Fitting a nanobody to an SRPBCC domain protein

A surface that mixes carboxylates with aromatic and methionine side chains poses a chemical problem: a binder must cover the nonpolar groups without stranding the charged ones away from water. The SRPBCC domain-containing protein from a Leptospiraceae bacterium offered such a surface to a nanobody of 118 residues. All structures here were modeled, so every effect on binding is a prediction, not a measurement.

Target sequence: MNRNLRFEKQFRRSPEEAYRWFSDPARLERWFFPVHWCVTNIVFEDRPGGRFEVHLRPANGGPYAQESSATMQSENIKHASNDGMSVLGRIREADYGKRLSFSWRWRGPMEHWPETMVQIDFERIDTGCLVIVNQGLFESAEQEEAHVQGWNEAFVHLKDEGVID

Starting nanobody: QVQLVESGGGLVQAGGSLRLSCAASGSVLLIGAMGWYRQAPGKERELVAAIDRISGITYYADSVKGRFTISRDNAKNTVYLQMNSLKPEDTAVYYCAAQSMFSSKLYWGQGTQVTVSS

Predicted starting complex, target first:
């Protein structure tokens, strides 16, 4: 009935440091993107009412990059340079090291999806921090599945940074 | 959650033409690109043509450039492969593939046989 997603991730960082991985544009640029996209710009004004913006372009190789060679980064990929997408939102809660929440609305190919809310809770545990991500409500299974896929791919990047298991 | 159904395969003489269709259903807005792979007996599956769902930009393997045309009908969630000037070396099972916009996941059709007789 209610369509939302929830992730629980154990960070090898204090709650304050884990909070910065979700709120610092320099850190976000290293992990906060789905496969086939790269970050071109992030705005994160870490305060209630502040802007949240993630701007993306297709990565080199694009959707066809199963054959990762220089040839597959051909002239066709160069012609796709104007195909961006963005997430825009406003910070609702910015309780350092405890909670971060913001609205989430797509611009570009997915702009028909309605706005959702993201809430991230940071709980101190013996080994660092338990980070709990909730997002919703989604109007369709398709919207939900897309966001689950996007978060899972971003978490792979964050694991590669050595921040989560 | 994405299903792909191919049609249009068959037997054709060299120099002839065929038009393949692939209809997508299910979570179709997850699809970032669609295309066609082929696999000849004893060979590895190779990418033949692809089209980006959003930009419309196309890719073609060198072996089919100028002879094959990929196109789309986004209203029907369908891609087409027009295959002209067919050669015996084009004989293969042709698989429709769709790539997720947000992950490396590929969705595959069951394949359709194309046979080009000399």
């Amino acid at each position: 009935m209610n369509r939302n997603l929830r992730f629980e991730k154990q960070f090898r960082r204090s709650p304050e440091e884990a909070y910065r991985w979700f709120s610092d544009p320099a850190r976000l640029e290293r992990w906060f993107f789905p496969v086939h996209w790269c970050v071109t710009n992030i705005v994160f004004e870490d305060r209630p009412g502040g802007r949240f913006e993630v701007h993306l372009r297709p990565a080199n190789g694009g959707p066809y990059a199963q054959e990762s060679s220089a040839t597959m980064q051909s002239e066709n990929i160069k012609h796709a340079s104007n195909d961006g997408m963005s997430v825009l939102g406003r910070i609702r809660e910015a309780d350092y090291g405890k909670r971060l929440s913001f609205s989430w609305r797509w611009r570009g190919p997915m702009e028909h999806w309605p706005e959702t809310m993201v809430q991230i809770d940071f709980e101190r545990i013996d080994t660092g921090c338990l980070v709990i991500v909730n997002q919703g409500l989604f109007e369709s299974a398709e919207q939900e599945e897309a966001h689950v896929q996007g978060w899972n791919e971003a978490f792979v990047h964050l694991k590669d940074e050595g921040v989560i298991d | 959650q994405v299903q792909l159904v191919e049609s249009g395969g068959g037997l054709v003489q060299a120099g002839g033409s065929l038009r393949l269709s692939c209809a997508a259903s299910g979570s179709v807005l997850l699809i970032g690109a669609m295309g066609w792979y082929r696999q000849a007996p004893g060979k590895e599956r190779e990418l033949v043509a692809a089209i980006d769902r959003i930009s419309g930009i196309t890719y073609y393997a060198d072996s089919v450039k100028g002879r094959f045309t990929i196109s789309r009908d986004n209203a029907k969630n369908t891609v087409y492969l027009q295959m002209n000037s067919l050669k015996p070396e084009d004989t293969a099972v042709y698989y429709c593939a769709a790539q997720s916009m947000f992950s490396s996941k590929l969705y595959w059709g069951q394949g359709t046989q194309v046979t080009v007789s000399s």

Numbering runs sequentially along each chain and follows no antibody scheme. In the starting model, the binder's CDR1 lay against the target helix carrying E142, E145 and A146, while CDR2 met target P63, Y64 and P109. From CDR3, M101 and F102 reached a nonpolar patch including target W37, M110 and W113, and S100 and Y107 hydrogen-bonded to target Q149. All changes below were made in the binder, each variant built on the best design so far and compared with it.

The first variant, S27K+S104W, was predicted to bind more loosely than the starting design. Both serines had been peripheral, S27 in CDR1 near target E142 and E145, and S104 in CDR3 near target V35 and H36. Lysine might seem suited to glutamates, but the variant could not be placed reliably, and neither change could be blamed individually.

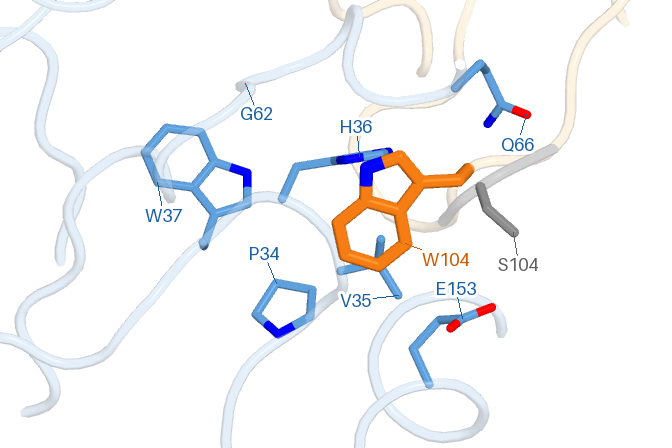
S104W laid onto the earlier design's pose near target V35, H36 and E153, with the old side chain gray, the new one orange and target residues blue. Only one of the repeated predictions is pictured each time, with dashes for its possible hydrogen bonds; the text goes by what most predictions agree on, which may be fewer bonds.

S103N+L106N, both in CDR3, appeared detrimental to predicted binding. S103 had touched target E153 and hydrogen-bonded through its backbone to H36, whereas L106 had only grazed target Q66. The model gave no trustworthy arrangement for the two asparagines, leaving the cause unresolved.

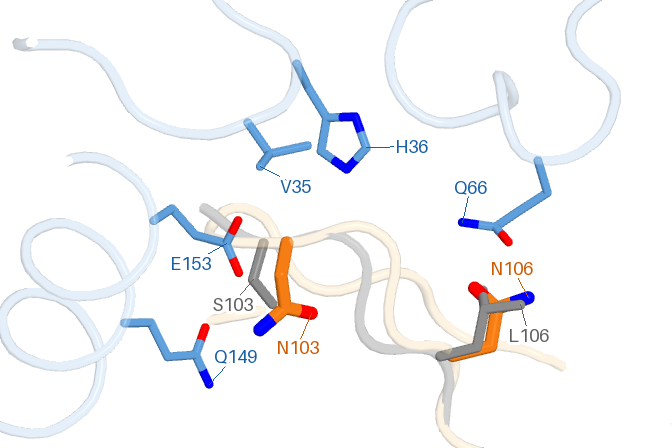
S103N+L106N laid onto the earlier design's pose near target H36, Q66 and E153.

For the L29S variant, the computed strength of binding grew. Leucine in this CDR1 position had rested against target E142 and bonded to it through the backbone. Serine stayed in contact and offered a side-chain hydrogen bond, suggesting that a small hydroxyl group suited the carboxylate better than a hydrocarbon did. L29S was carried forward.

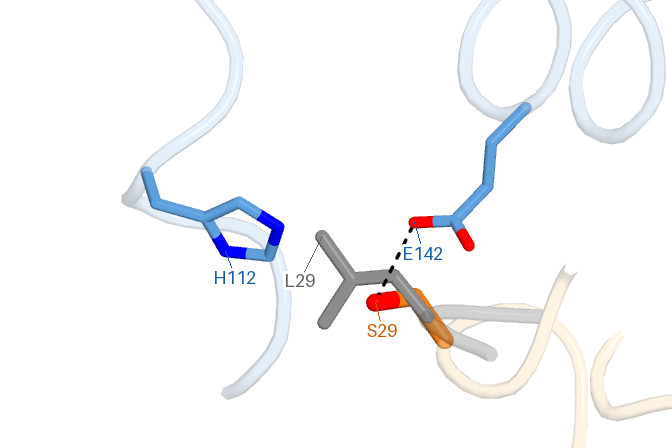
L29S with target H112 and E142.

The sequence containing S27Y+V28I bound far more tightly in the prediction. Y27 lay against target A141 and E142, giving up the serine's hydrogen bond to E145, and I28 made a backbone hydrogen bond to E142, which valine had scarcely reached. Binder S29 also gained a hydrogen bond to target H112 and contact with W113. The pair seemed to seat CDR1 better as a whole, and both changes were kept.

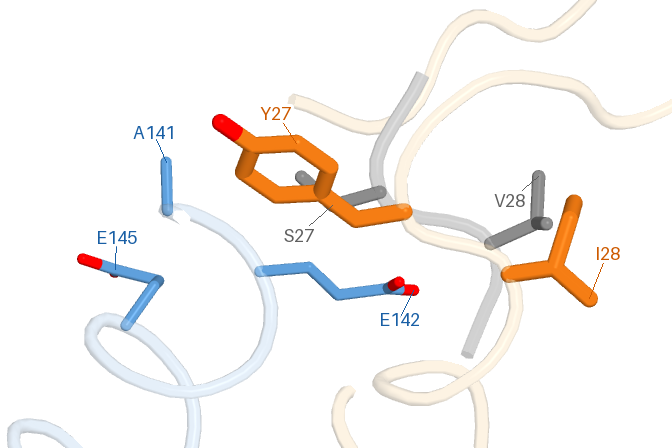
S27Y+V28I with target A141, E142 and E145.

The predicted effect of F102W was neutral. Tryptophan retained the phenylalanine's contacts with target P34, M85, M110, W113, A146 and Q149, and added W106. Elsewhere, binder S29 and S103 lost hydrogen bonds to target H112 and H36, and L30 lost contact with E142. Gains and losses may have canceled, and F102 stayed.

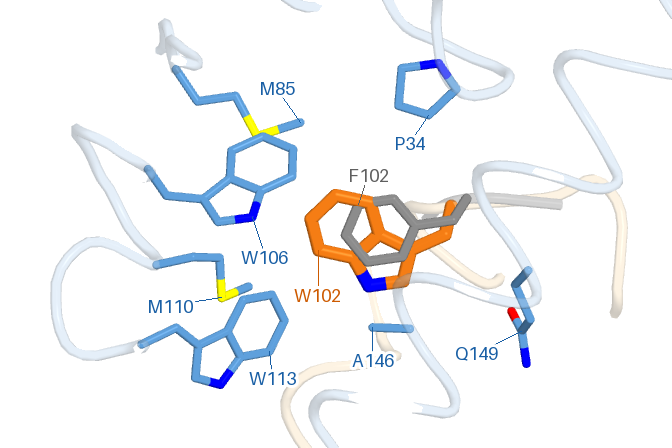
F102W among target M85, W106, M110 and W113.

With S55N in CDR2, the modeled binder was about on par with the best design so far. Serine had just brushed target D83, while the longer asparagine touched both A80 and D83. The added contact brought no evident benefit and the change was not kept.

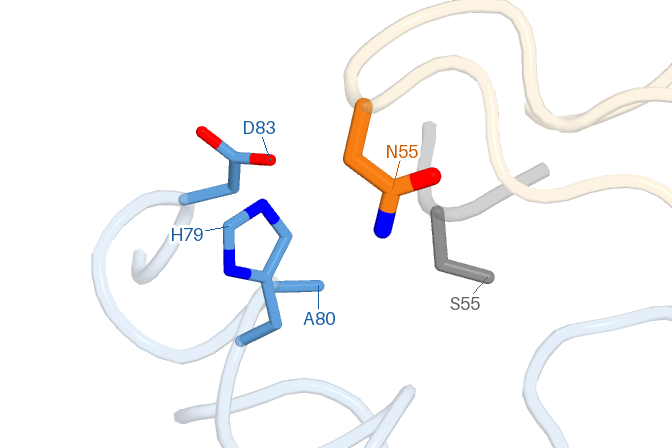
S55N near target H79, A80 and D83.

Y59T+S104G appeared highly detrimental to predicted binding. Y59 in CDR2 had leaned on target Y64 and Q66, while S104 had made only glancing contacts. No dependable complex emerged. Removing the aromatic ring or making CDR3 more flexible could each have been responsible.

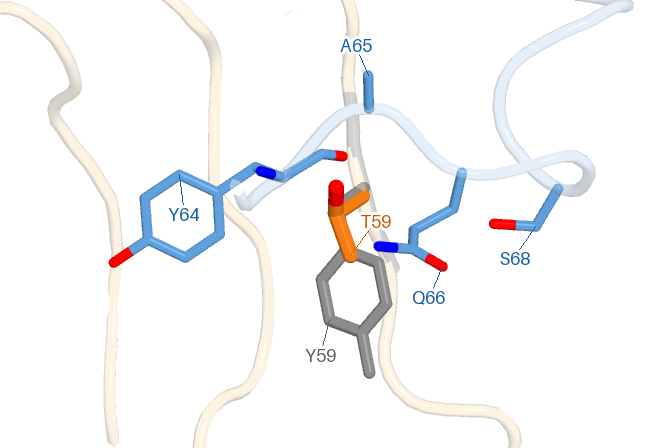
Y59T laid onto the earlier design's pose near target Y64 and Q66.

For the I57F variant, the computed strength of binding was essentially unchanged. This CDR2 side chain exchanged contact with target A65 for contact with H79. The position apparently accommodated either hydrophobic shape, and isoleucine was retained.

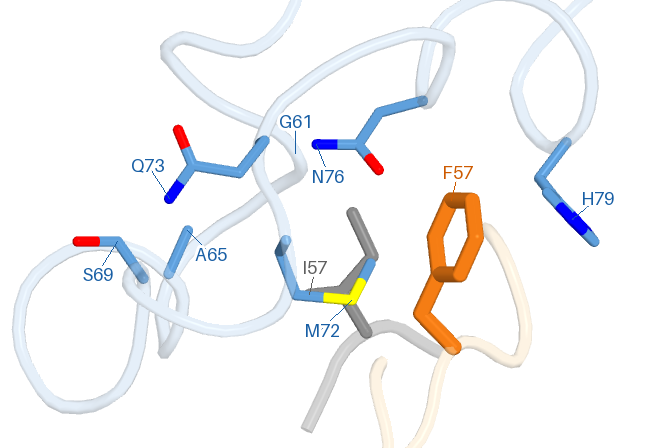
I57F with target A65, M72 and H79.

The sequence containing S100N was predicted to bind more loosely. Asparagine preserved the serine's hydrogen bond to target Q149, but binder S103 lost its bond and contact with that same glutamine, and L30 lost contact with E142. The larger side chain probably disturbed its neighbors, so the serine stayed.

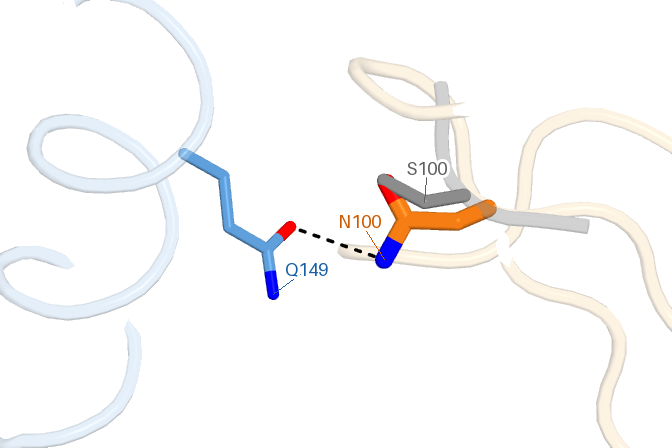
S100N beside target Q149.

The effect of S29V on predicted binding was a large reduction. Valine still touched target M110, W113 and E142 and kept the backbone bond to E142, but could not replace the hydroxyl's bonds to H112 and E142. Binder L30 and F102 also lost contact with E142 and W113, respectively. Together with the earlier leucine, this suggested that the position favored a small polar side chain.

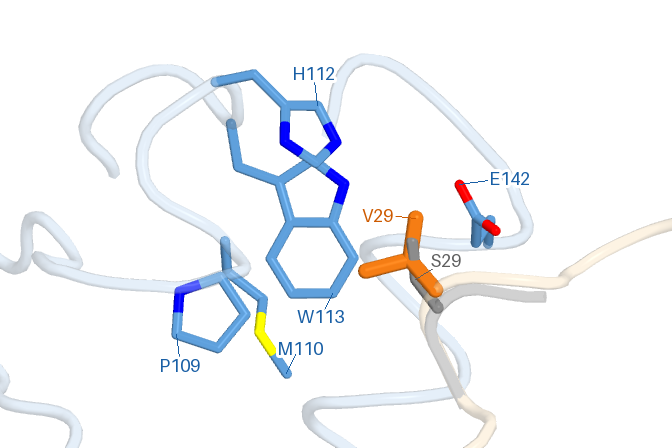
S29V with target M110, H112, W113 and E142.

With Y27E, the binder was expected to be far looser than the best design so far. The ring that had covered target A141 and E142 was gone, and the complex could not be modeled with confidence. Lost surface contact and repulsion from target E142 and E145 were both plausible causes.

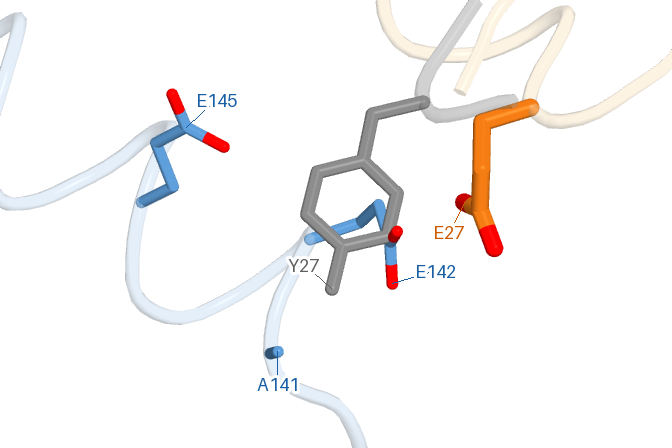
Y27E near target A141, E142 and E145.

L30H appeared strongly detrimental to modeled binding. Leucine had spanned target E142, E145 and A146, whereas histidine touched only A146. Binder S29 also lost its hold on target H112 and W113, and framework L47 parted from target Y64. A flat, polar ring evidently fitted the helix less well than a branched hydrocarbon.

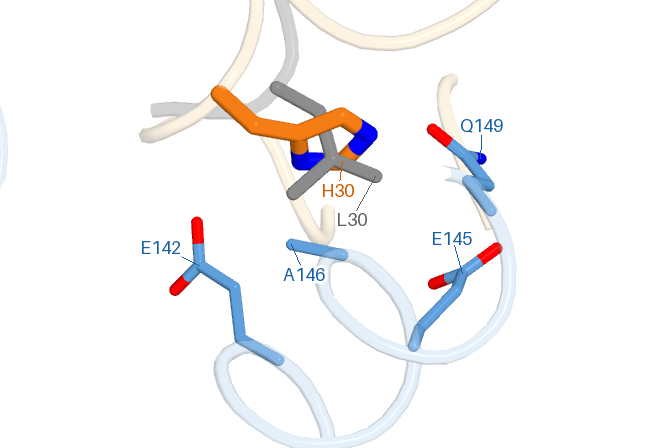
L30H with target E142, E145 and A146.

For the Y27S+S29L variant, the predicted strength of binding shrank sharply. It removed both the tyrosine ring and the serine hydroxyl from around target E142, and yielded no reliable placement. Because it restored the starting residues on either side of I28, it indicated that isoleucine alone could not sustain the improved CDR1.

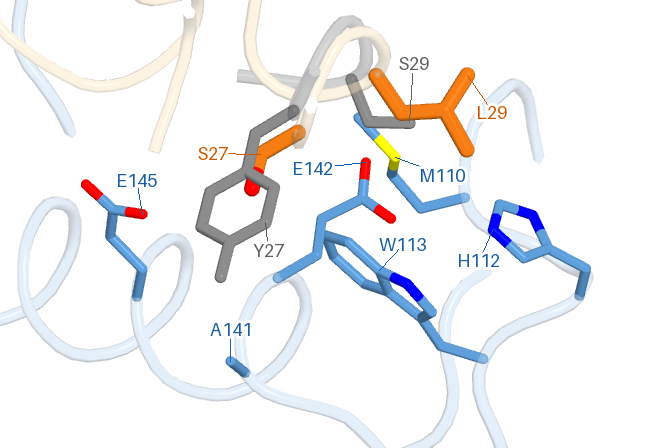
Y27S+S29L near target H112, W113, A141 and E142.

The sequence containing L106R bound more tightly in the model. Leucine in this CDR3 position had hardly reached target Y64, whereas arginine formed a salt bridge with target E67. The charge pair apparently outweighed the loss of binder Q99's hydrogen bond and contact with target H36, and of F102's contact with P34. L106R was carried forward.

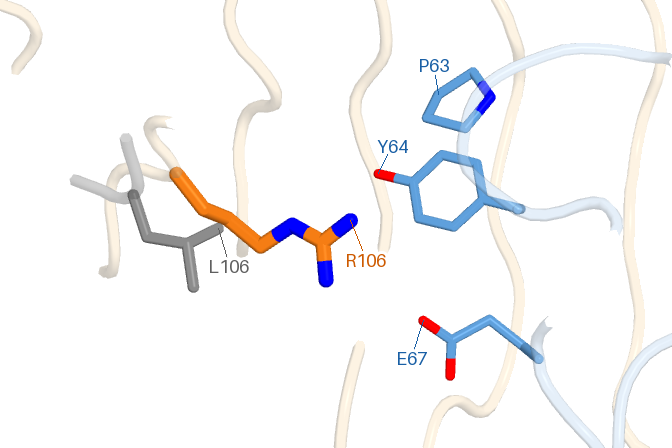
L106R with target P63, Y64 and E67.

The computed effect of I54L in CDR2 was neutral. Isoleucine had touched target W37, D83 and P109, while leucine kept only P109, and binder S29 lost its bond to target H112. The contacts did not explain why these losses cost so little. I54 was retained.

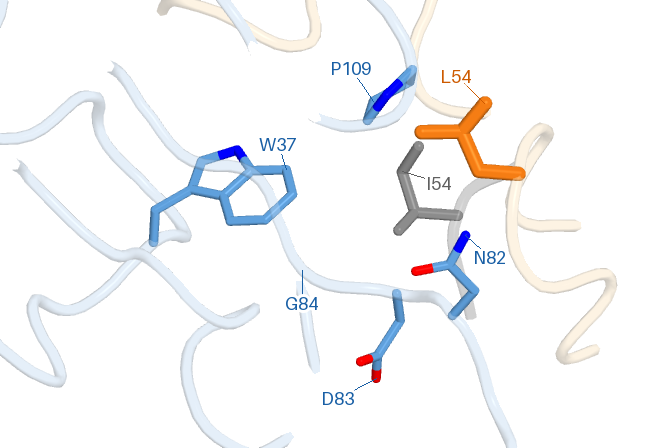
I54L near target W37, D83 and P109.

The best design overall carried S27Y+V28I+L29S+L106R and was predicted to bind far better than the start, with a confidently modeled interface.

Final nanobody: QVQLVESGGGLVQAGGSLRLSCAASGYISLIGAMGWYRQAPGKERELVAAIDRISGITYYADSVKGRFTISRDNAKNTVYLQMNSLKPEDTAVYYCAAQSMFSSKRYWGQGTQVTVSS

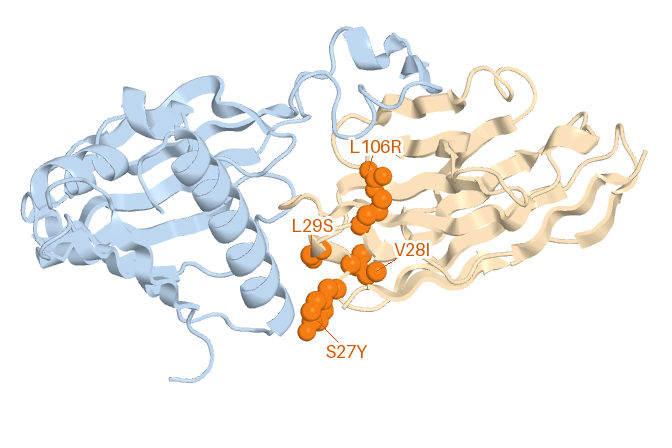
The final complex, with the target pale blue, the binder pale orange and side chains that differ from the start as orange spheres.

The predictions favored a binder whose CDR1 closely matched the region around target E142: tyrosine at 27, accompanied by isoleucine at 28, a small hydroxyl at 29 within reach of target H112, and leucine at 30 against the helix. In CDR3, they favored serine at 100 for target Q149, either phenylalanine or tryptophan at 102 for the patch around target M110 and W113, and a long, positively charged side chain at 106 for target E67. Binder M101 covered target W37 and M110, and T58, Y60 and D62 made backbone hydrogen bonds to target Q73, T71 and S69, although none of these was varied. Positions 54, 55 and 57 tolerated the substitutions tried, without gain. The models argued against an acid at 27, hydrocarbon side chains at 29, histidine at 30 and asparagine at 100, and gave reason for caution in removing the ring at 59, a change tested only as part of a pair.